# Mutating a minibinder against bacterial ribonuclease VapC

Target, ribonuclease VapC: MILVDSSVWIDYFRSADTPQVALLDSLFGRSPIAVGDLIAAEVLQGIRDDREYKLVKKTLEAFDHIDLAGYALAVRASENYRALRAKGVTIRKTIDTLIATRCIEDDLTLLHADRDFHPFTEYLGLKVAYSET

Starting binder: GVRGLMRETARQVIAALQFLRRNAEDPDALIPAMYFRGMMLIKREAKRLGMSEEELEEAIEKWYEVEDEYEERKNGKNDLEIYLEILRRVVRQ

Modelled complex:
């Protein structure tokens, strides 16, 4: 199962020409895709046009939904943040620690376009999806 | 032109829908994603061809019309075939 970061969803719905968008598009009908609750909120709140909002919402409804907003996960994410800080790495965004921690705990693969996830792969076993081309 | 862009976009989305029909567990649920694939194709190809902003806006509006017709006609039973029918008409234009 592949969890998709909000930056990749946003780029997809804006028709950006990136390797991550091309990979996401290739997964439809091939691999299970998941949407995080806070990821969906971030994507949907950024849409001004009502017609587009309805279509994006329907698209996201097609995928598995995963909780990122929870106290127990927040505590484990803070432990991962602190572990990386002890290695000399400071993660800038709290949502990134929540996303990475959920993926590590549930053995999910993350599709992202944010270098801030690299330390989770390097030190904490985060699995990532990359374009093979 | 706009008509050629619409035909080529429709051909590619038809191929994508046919792939989903063969391979997806619930292909009807993925139909909204195919609207966004079509929009992505329109925007990228219009840029590659150097089309005017007015031509791009016309193509985008025509693609919205495809989605609007699908939304009016969908029935929860054969929705993928309805979308294919609409797109095949675009190809013939």

All structures and outcomes here are computed predictions, plausible but not verified by measurement.

## Candidate 1: M40R/R48E

Binder Met40, on helix 2, rests against target Tyr12, Ser15 and Val21, while binder Arg48 has no steady partner on the target. Of the starting design and this variant, the better predicted binder is the variant, so both mutations carry forward.

The new Arg40 gives up target Tyr12 but forms salt bridges with Asp17 and Asp25. Pairing with two acids probably explains the gain, although R48E is not tested separately.

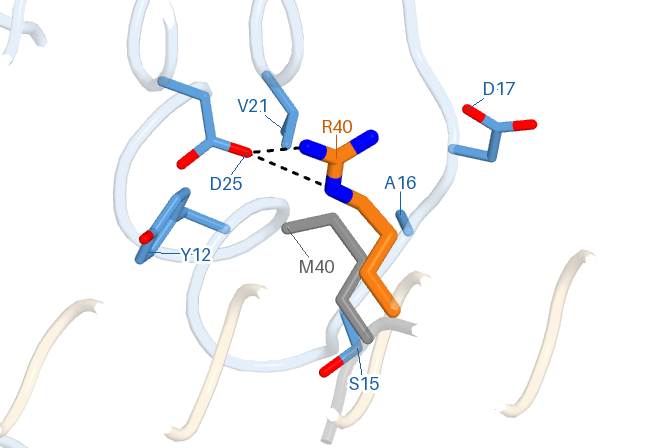
M40R near target Tyr12, Asp17 and Asp25, with the old side chain gray, the new one orange and target residues blue. In every panel, a dashed line is a polar contact in that particular model; the description keeps to bonds found in a majority of the models.

## Candidate 2: L20V/F36R/K43D/Y64M

Binder Phe36 nestles among target Tyr12, Phe13, Leu55 and Val56. Binder Leu20, Lys43 and Tyr64 meet target Phe28, Ser15 and Arg51, respectively. Following these mutations, the target is predicted to be bound far worse than by the best design so far.

The variant cannot be placed reliably on the target. Putting a charge into the hydrophobic pocket is the likeliest cause, but any of the four changes could contribute.

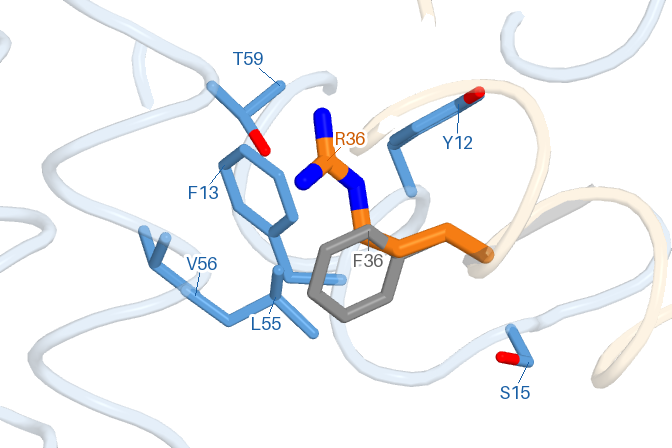
F36R, overlaid on the earlier design's pose, among target Tyr12, Phe13, Leu55 and Val56.

## Candidate 3: F19W/L20F/Y35R/R37K

Binder Phe19 lies against target Gly29 and Arg30, and binder Leu20 and Tyr35 touch target Phe28 and Leu55, respectively. Binder Arg37 holds target Asp25 through packing, a salt bridge and a hydrogen bond to its backbone. If these mutations are introduced, the computed verdict is severe impairment.

Lys37 keeps only the salt bridge, Arg35 brings positive charge near target Lys58, and binder Leu30 loses target Phe63. Repulsion and a poorer grip may both matter, while the two enlarged helix 1 residues keep their partners.

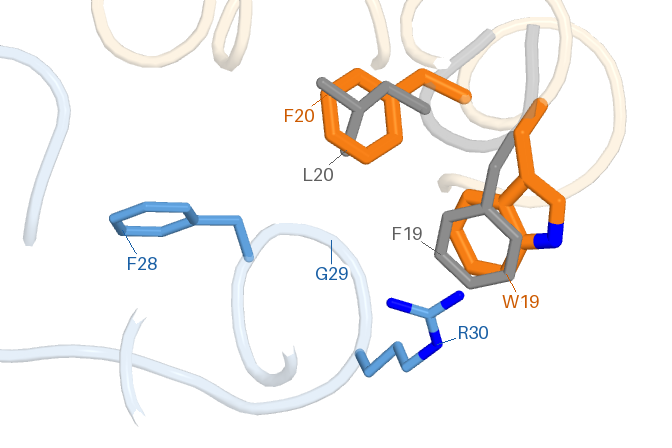
F19W and L20F beside target Phe28, Gly29 and Arg30.

## Candidate 4: Y64R

Binder Tyr64, on helix 3, leans on target Arg51 and makes a backbone hydrogen bond to it. Once Y64R is introduced, the design is predicted to bind more tightly, and the mutation is kept.

Arg64 retains both interactions while placing two positive charges close together, so the contacts do not explain the improvement.

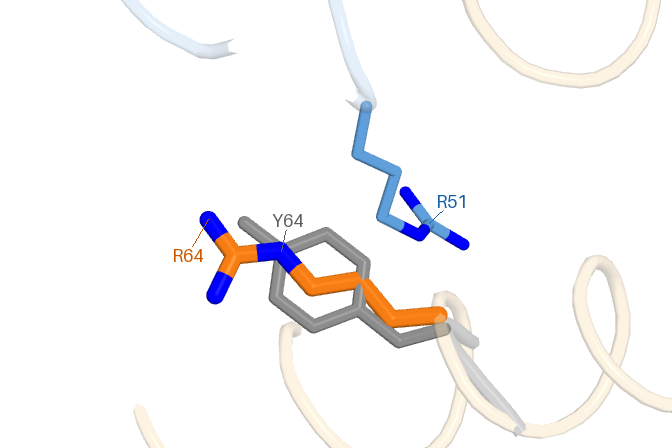
Y64R next to target Arg51.

## Candidate 5: F36Y/R37Y

Binder Phe36 fills the target's hydrophobic pocket, and in the current structure binder Arg37 simply rests against target Asp25. Here's what the pair does: it sharply lowers predicted affinity.

No dependable bound arrangement emerges. The pocket may not accommodate an extra hydroxyl, or removing the charge beside target Asp25 may be costly; the two cannot be separated here.

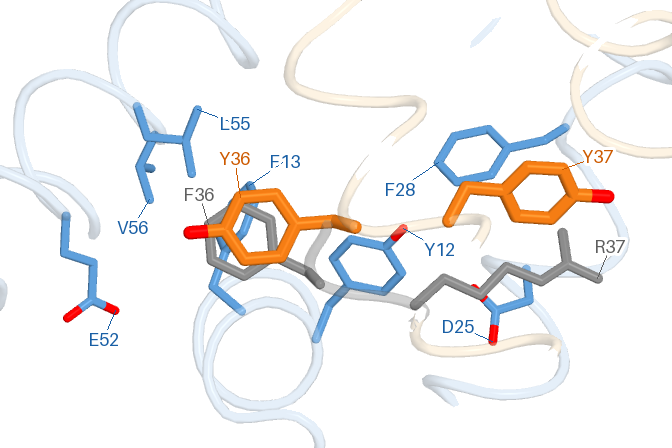
F36Y and R37Y with target Tyr12, Phe13, Asp25 and Leu55.

## Candidate 6: R37I/E67S

Binder Arg37 sits against target Asp25, while binder Glu67 only grazes target Arg51 and Leu55. The modelled interaction loses strength against the best design so far.

Ile37 touches target Asp25 and Phe28, but target Asp17 loses its salt bridge to binder Arg40 and its contact with binder Arg44. Extra hydrophobic packing seems a poor trade along this acidic patch, though E67S may share the blame.

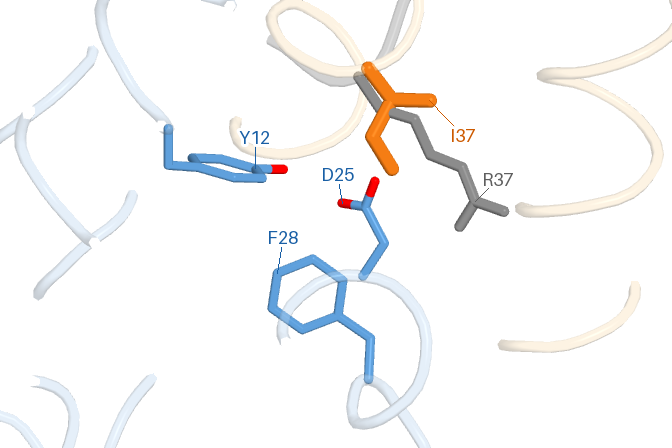
R37I near target Tyr12, Asp25 and Phe28.

## Candidate 7: E67W

Binder Glu67, at the fringe of target Arg51 and Leu55, now changes alone. Between the best design so far and this variant, neither is clearly the better predicted binder, so the mutation is not adopted.

Trp67 does settle against target Leu55, but that contact apparently adds little by itself.

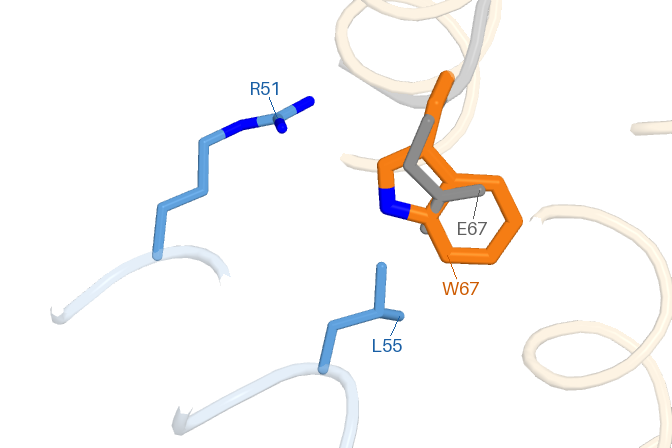
E67W beside target Arg51 and Leu55.

## Candidate 8: F19Y/R37Y

Binder Phe19 covers target Gly29 and Arg30, and binder Arg37 adjoins target Asp25. With both changed to tyrosine, the target is expected to be bound much worse.

Tyr19 gains a hydrogen bond to target Arg30 but leaves Gly29. Tyr37 still touches target Asp25 but cannot complement its charge. Either change could account for the drop.

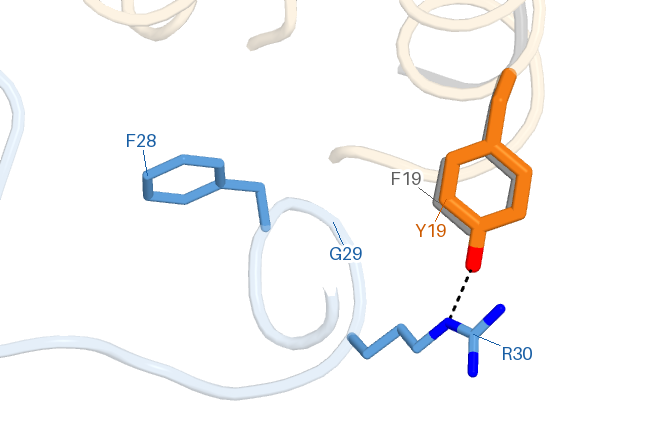
F19Y with target Phe28, Gly29 and Arg30.

## Candidate 9: T9I/L20F/E67W/Y83F

Binder Leu20 contacts target Phe28, and binder Glu67 skims target Arg51 and Leu55. Binder Thr9 and Tyr83 make no lasting target contact. If all four mutations go in, the predicted verdict is improvement, and this becomes the best design so far.

Phe20 meets target Phe28, Trp67 lies on target Leu55, and the charges of binder Arg64 and target Arg51 are no longer close. Since E67W alone changes little, the gain probably needs at least one other mutation, perhaps through aromatic packing or a better packed binder core.

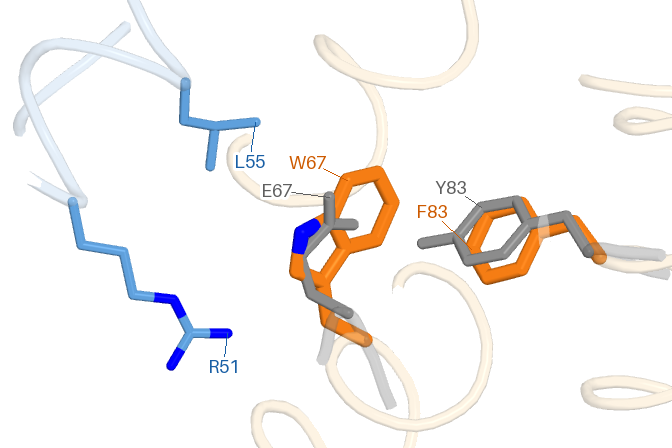
E67W and Y83F, shown with target Arg51 and Leu55.

## Candidate 10: N23L

Binder Asn23, on helix 1, just brushes target Gly29. Once it becomes leucine, the design is a weaker binder in the prediction.

Leu23 makes the same glancing contact, and binder Pro32 picks up target Lys58. Neither observation accounts for the loss.

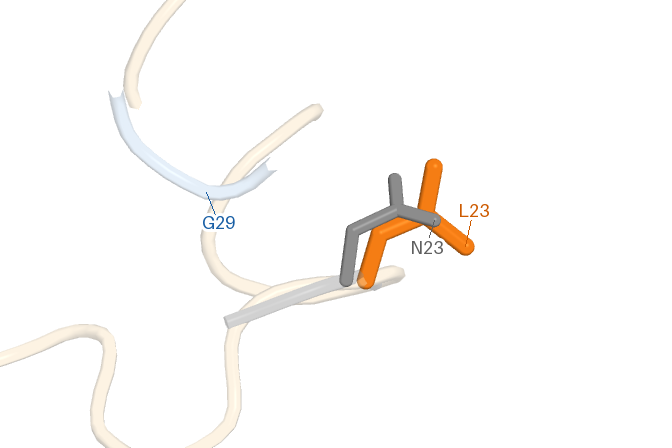
N23L near target Gly29.

## Candidate 11: D68S

Binder Asp68 forms a salt bridge with target Arg51. As for what D68S does, it leaves computed affinity about unchanged, and the aspartate stays.

Ser68 has no stable target contact, suggesting that the bridge is worth little. Salt bridges often barely repay the cost of stripping water from their charges.

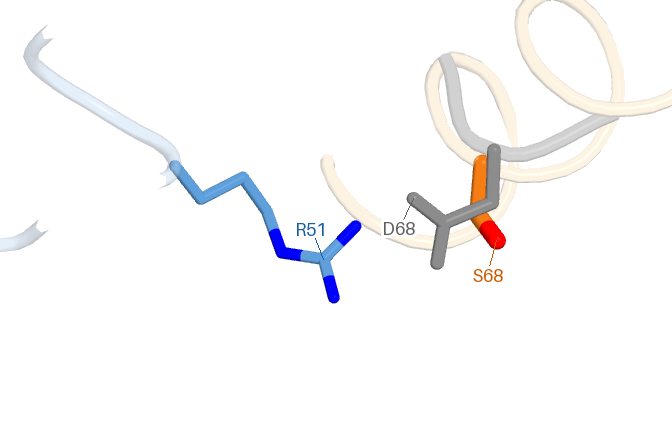
D68S beside target Arg51.

## Candidate 12: R37I/M39Q

In the best design so far, binder Arg37 again makes its salt bridge and hydrogen bond to target Asp25, and binder Met39 touches target Ser15. The variant's predicted interaction loses a great deal of strength.

Gln39 hydrogen bonds to target Ser15, but binder Phe36 loses its backbone bond to that residue. Ile37 offers only packing, and target Asp17 again loses contacts with binder Arg40 and Arg44. The resemblance to candidate 6 suggests that isoleucine unsettles this charged network.

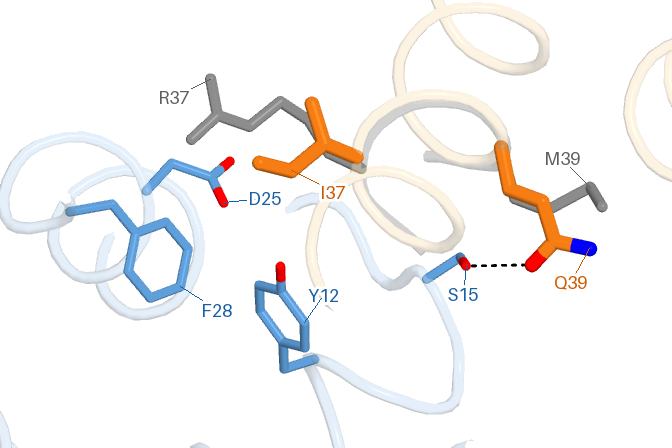
R37I and M39Q among target Tyr12, Ser15, Asp25 and Phe28.

## Candidate 13: R37L

This mutation isolates binder Arg37, the partner of target Asp25. Of the two designs, the better predicted binder is the one that keeps arginine.

Leu37 scarcely reaches target Tyr12 and Asp25. It can supply neither the salt bridge nor the hydrogen bond, the clearest sign that these polar interactions matter.

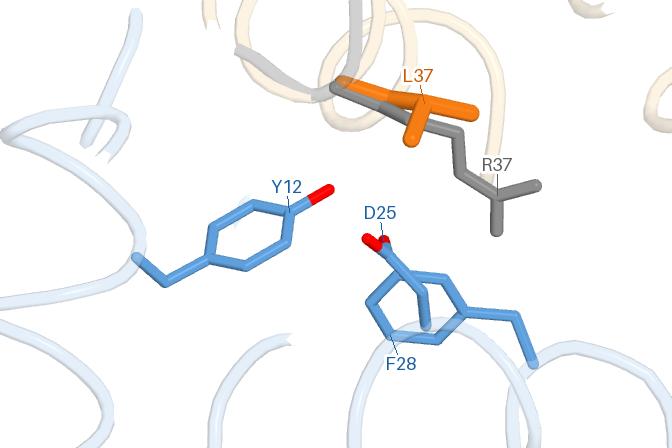
R37L with target Tyr12, Asp25 and Phe28.

## Candidate 14: Q12R/P32Y/E45V/W67Y

Binder Pro32 and Trp67 rest on target Thr59 and Leu55, respectively, while binder Gln12 and Glu45 lack steady target contacts. Following these mutations, modelled binding is far worse.

Tyr67 keeps target Leu55, and Tyr32 spreads over target Leu55, Lys58 and Thr59. Meanwhile, binder Phe19 loses target Gly29, and binder Leu30 loses target Phe28 and Phe63. The bulk at position 32 may shift the binder off those contacts, though it is not tested alone.

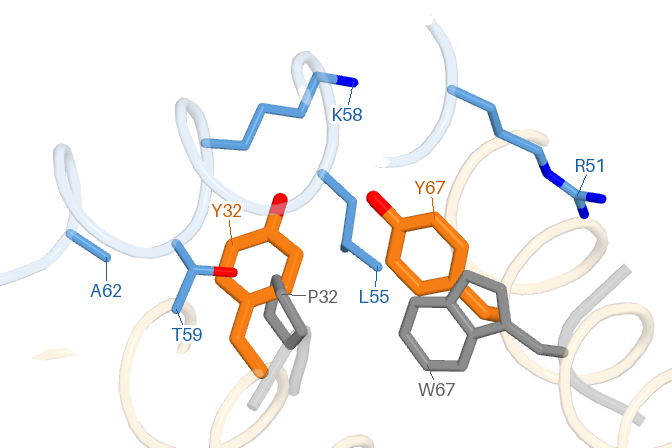
P32Y and W67Y near target Leu55, Lys58 and Thr59.

## Candidate 15: F19Y/L30I

Binder Phe19 lies over target Gly29 and Arg30, and binder Leu30 spans target Phe28 and Phe63. If both are mutated, the expected result for binding is a large impairment.

Tyr19 keeps only target Gly29, and Ile30 is left with a faint contact to target Phe63. Both mutations look conservative, but this surface may be sensitive to an added hydroxyl, a shifted branch point or both.

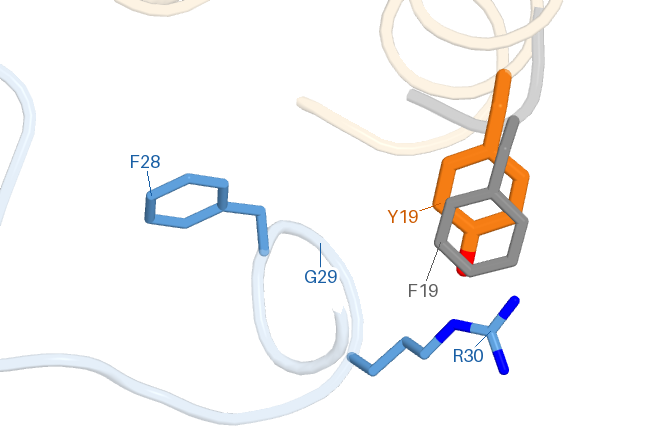
F19Y alongside target Phe28, Gly29 and Arg30.

## Candidate 16: R40K

Binder Arg40 runs along target Ser15, Ala16, Asp17 and Val21, with salt bridges to Asp17 and Asp25. The variant's predicted interaction roughly keeps the strength of the best design so far, which stays in place.

Lys40 retains the bridge to target Asp25 but loses the Asp17 bridge and the Val21 contact. A positive charge reaching Asp25 therefore seems sufficient here.

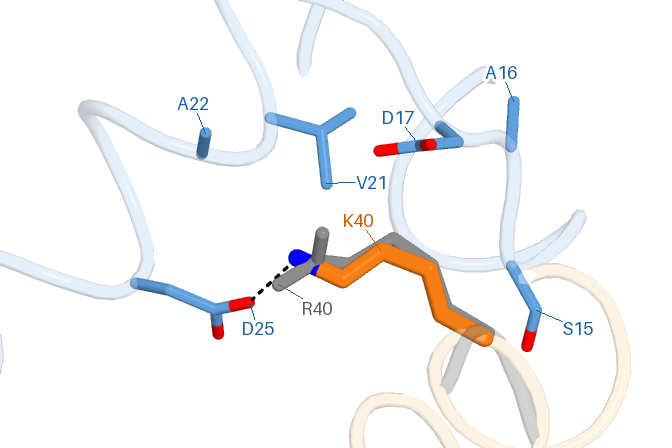
R40K among target Ser15, Asp17, Val21 and Asp25.

## The final design and what VapC wants

The overall best is candidate 9, which carries T9I/L20F/M40R/R48E/Y64R/E67W/Y83F. It has a confidently modelled interface and is predicted to bind far better than the starting design.

Final binder: GVRGLMREIARQVIAALQFFRRNAEDPDALIPAMYFRGMRLIKREAKELGMSEEELEEAIEKWREVWDEYEERKNGKNDLEIFLEILRRVVRQ

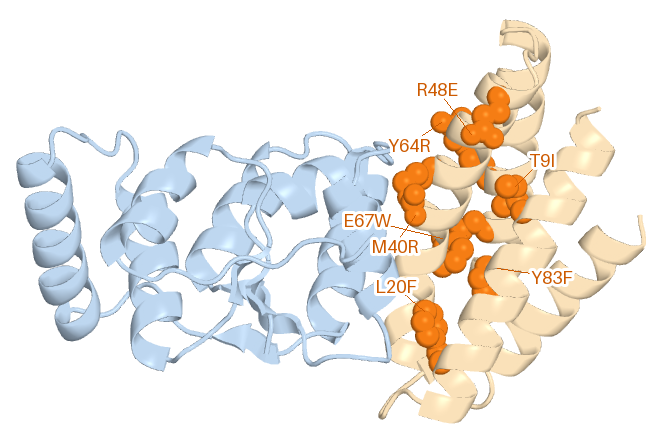
The whole final complex, with the target pale blue, the binder pale orange and side chains that differ from the start as orange spheres.

The predictions favor positive side chains on binder helix 2 facing target Asp17 and Asp25: arginine at 37, and arginine or lysine at 40. Binder Arg44 joins this network but is never varied. Tryptophan at 67 and the salt bridge from 68 each matter little alone, while the preferences for arginine over tyrosine at 64 and asparagine over leucine at 23 remain unexplained.

They also favor closely fitted hydrophobic contacts: binder Phe36 in the target's Tyr12/Phe13/Leu55/Val56 pocket, binder Phe19, Phe20 and Leu30 over the target's Phe28–Arg30 loop and Phe63, and compact binder Pro32 against target Thr59. The predictions argue against a hydrophobic replacement at 37. Less certainly, since these changes appear only in combinations, they discourage charge or a hydroxyl at 36, tyrosine at 19, isoleucine at 30, bulk at 32, and positive charge at 35 beside target Lys58.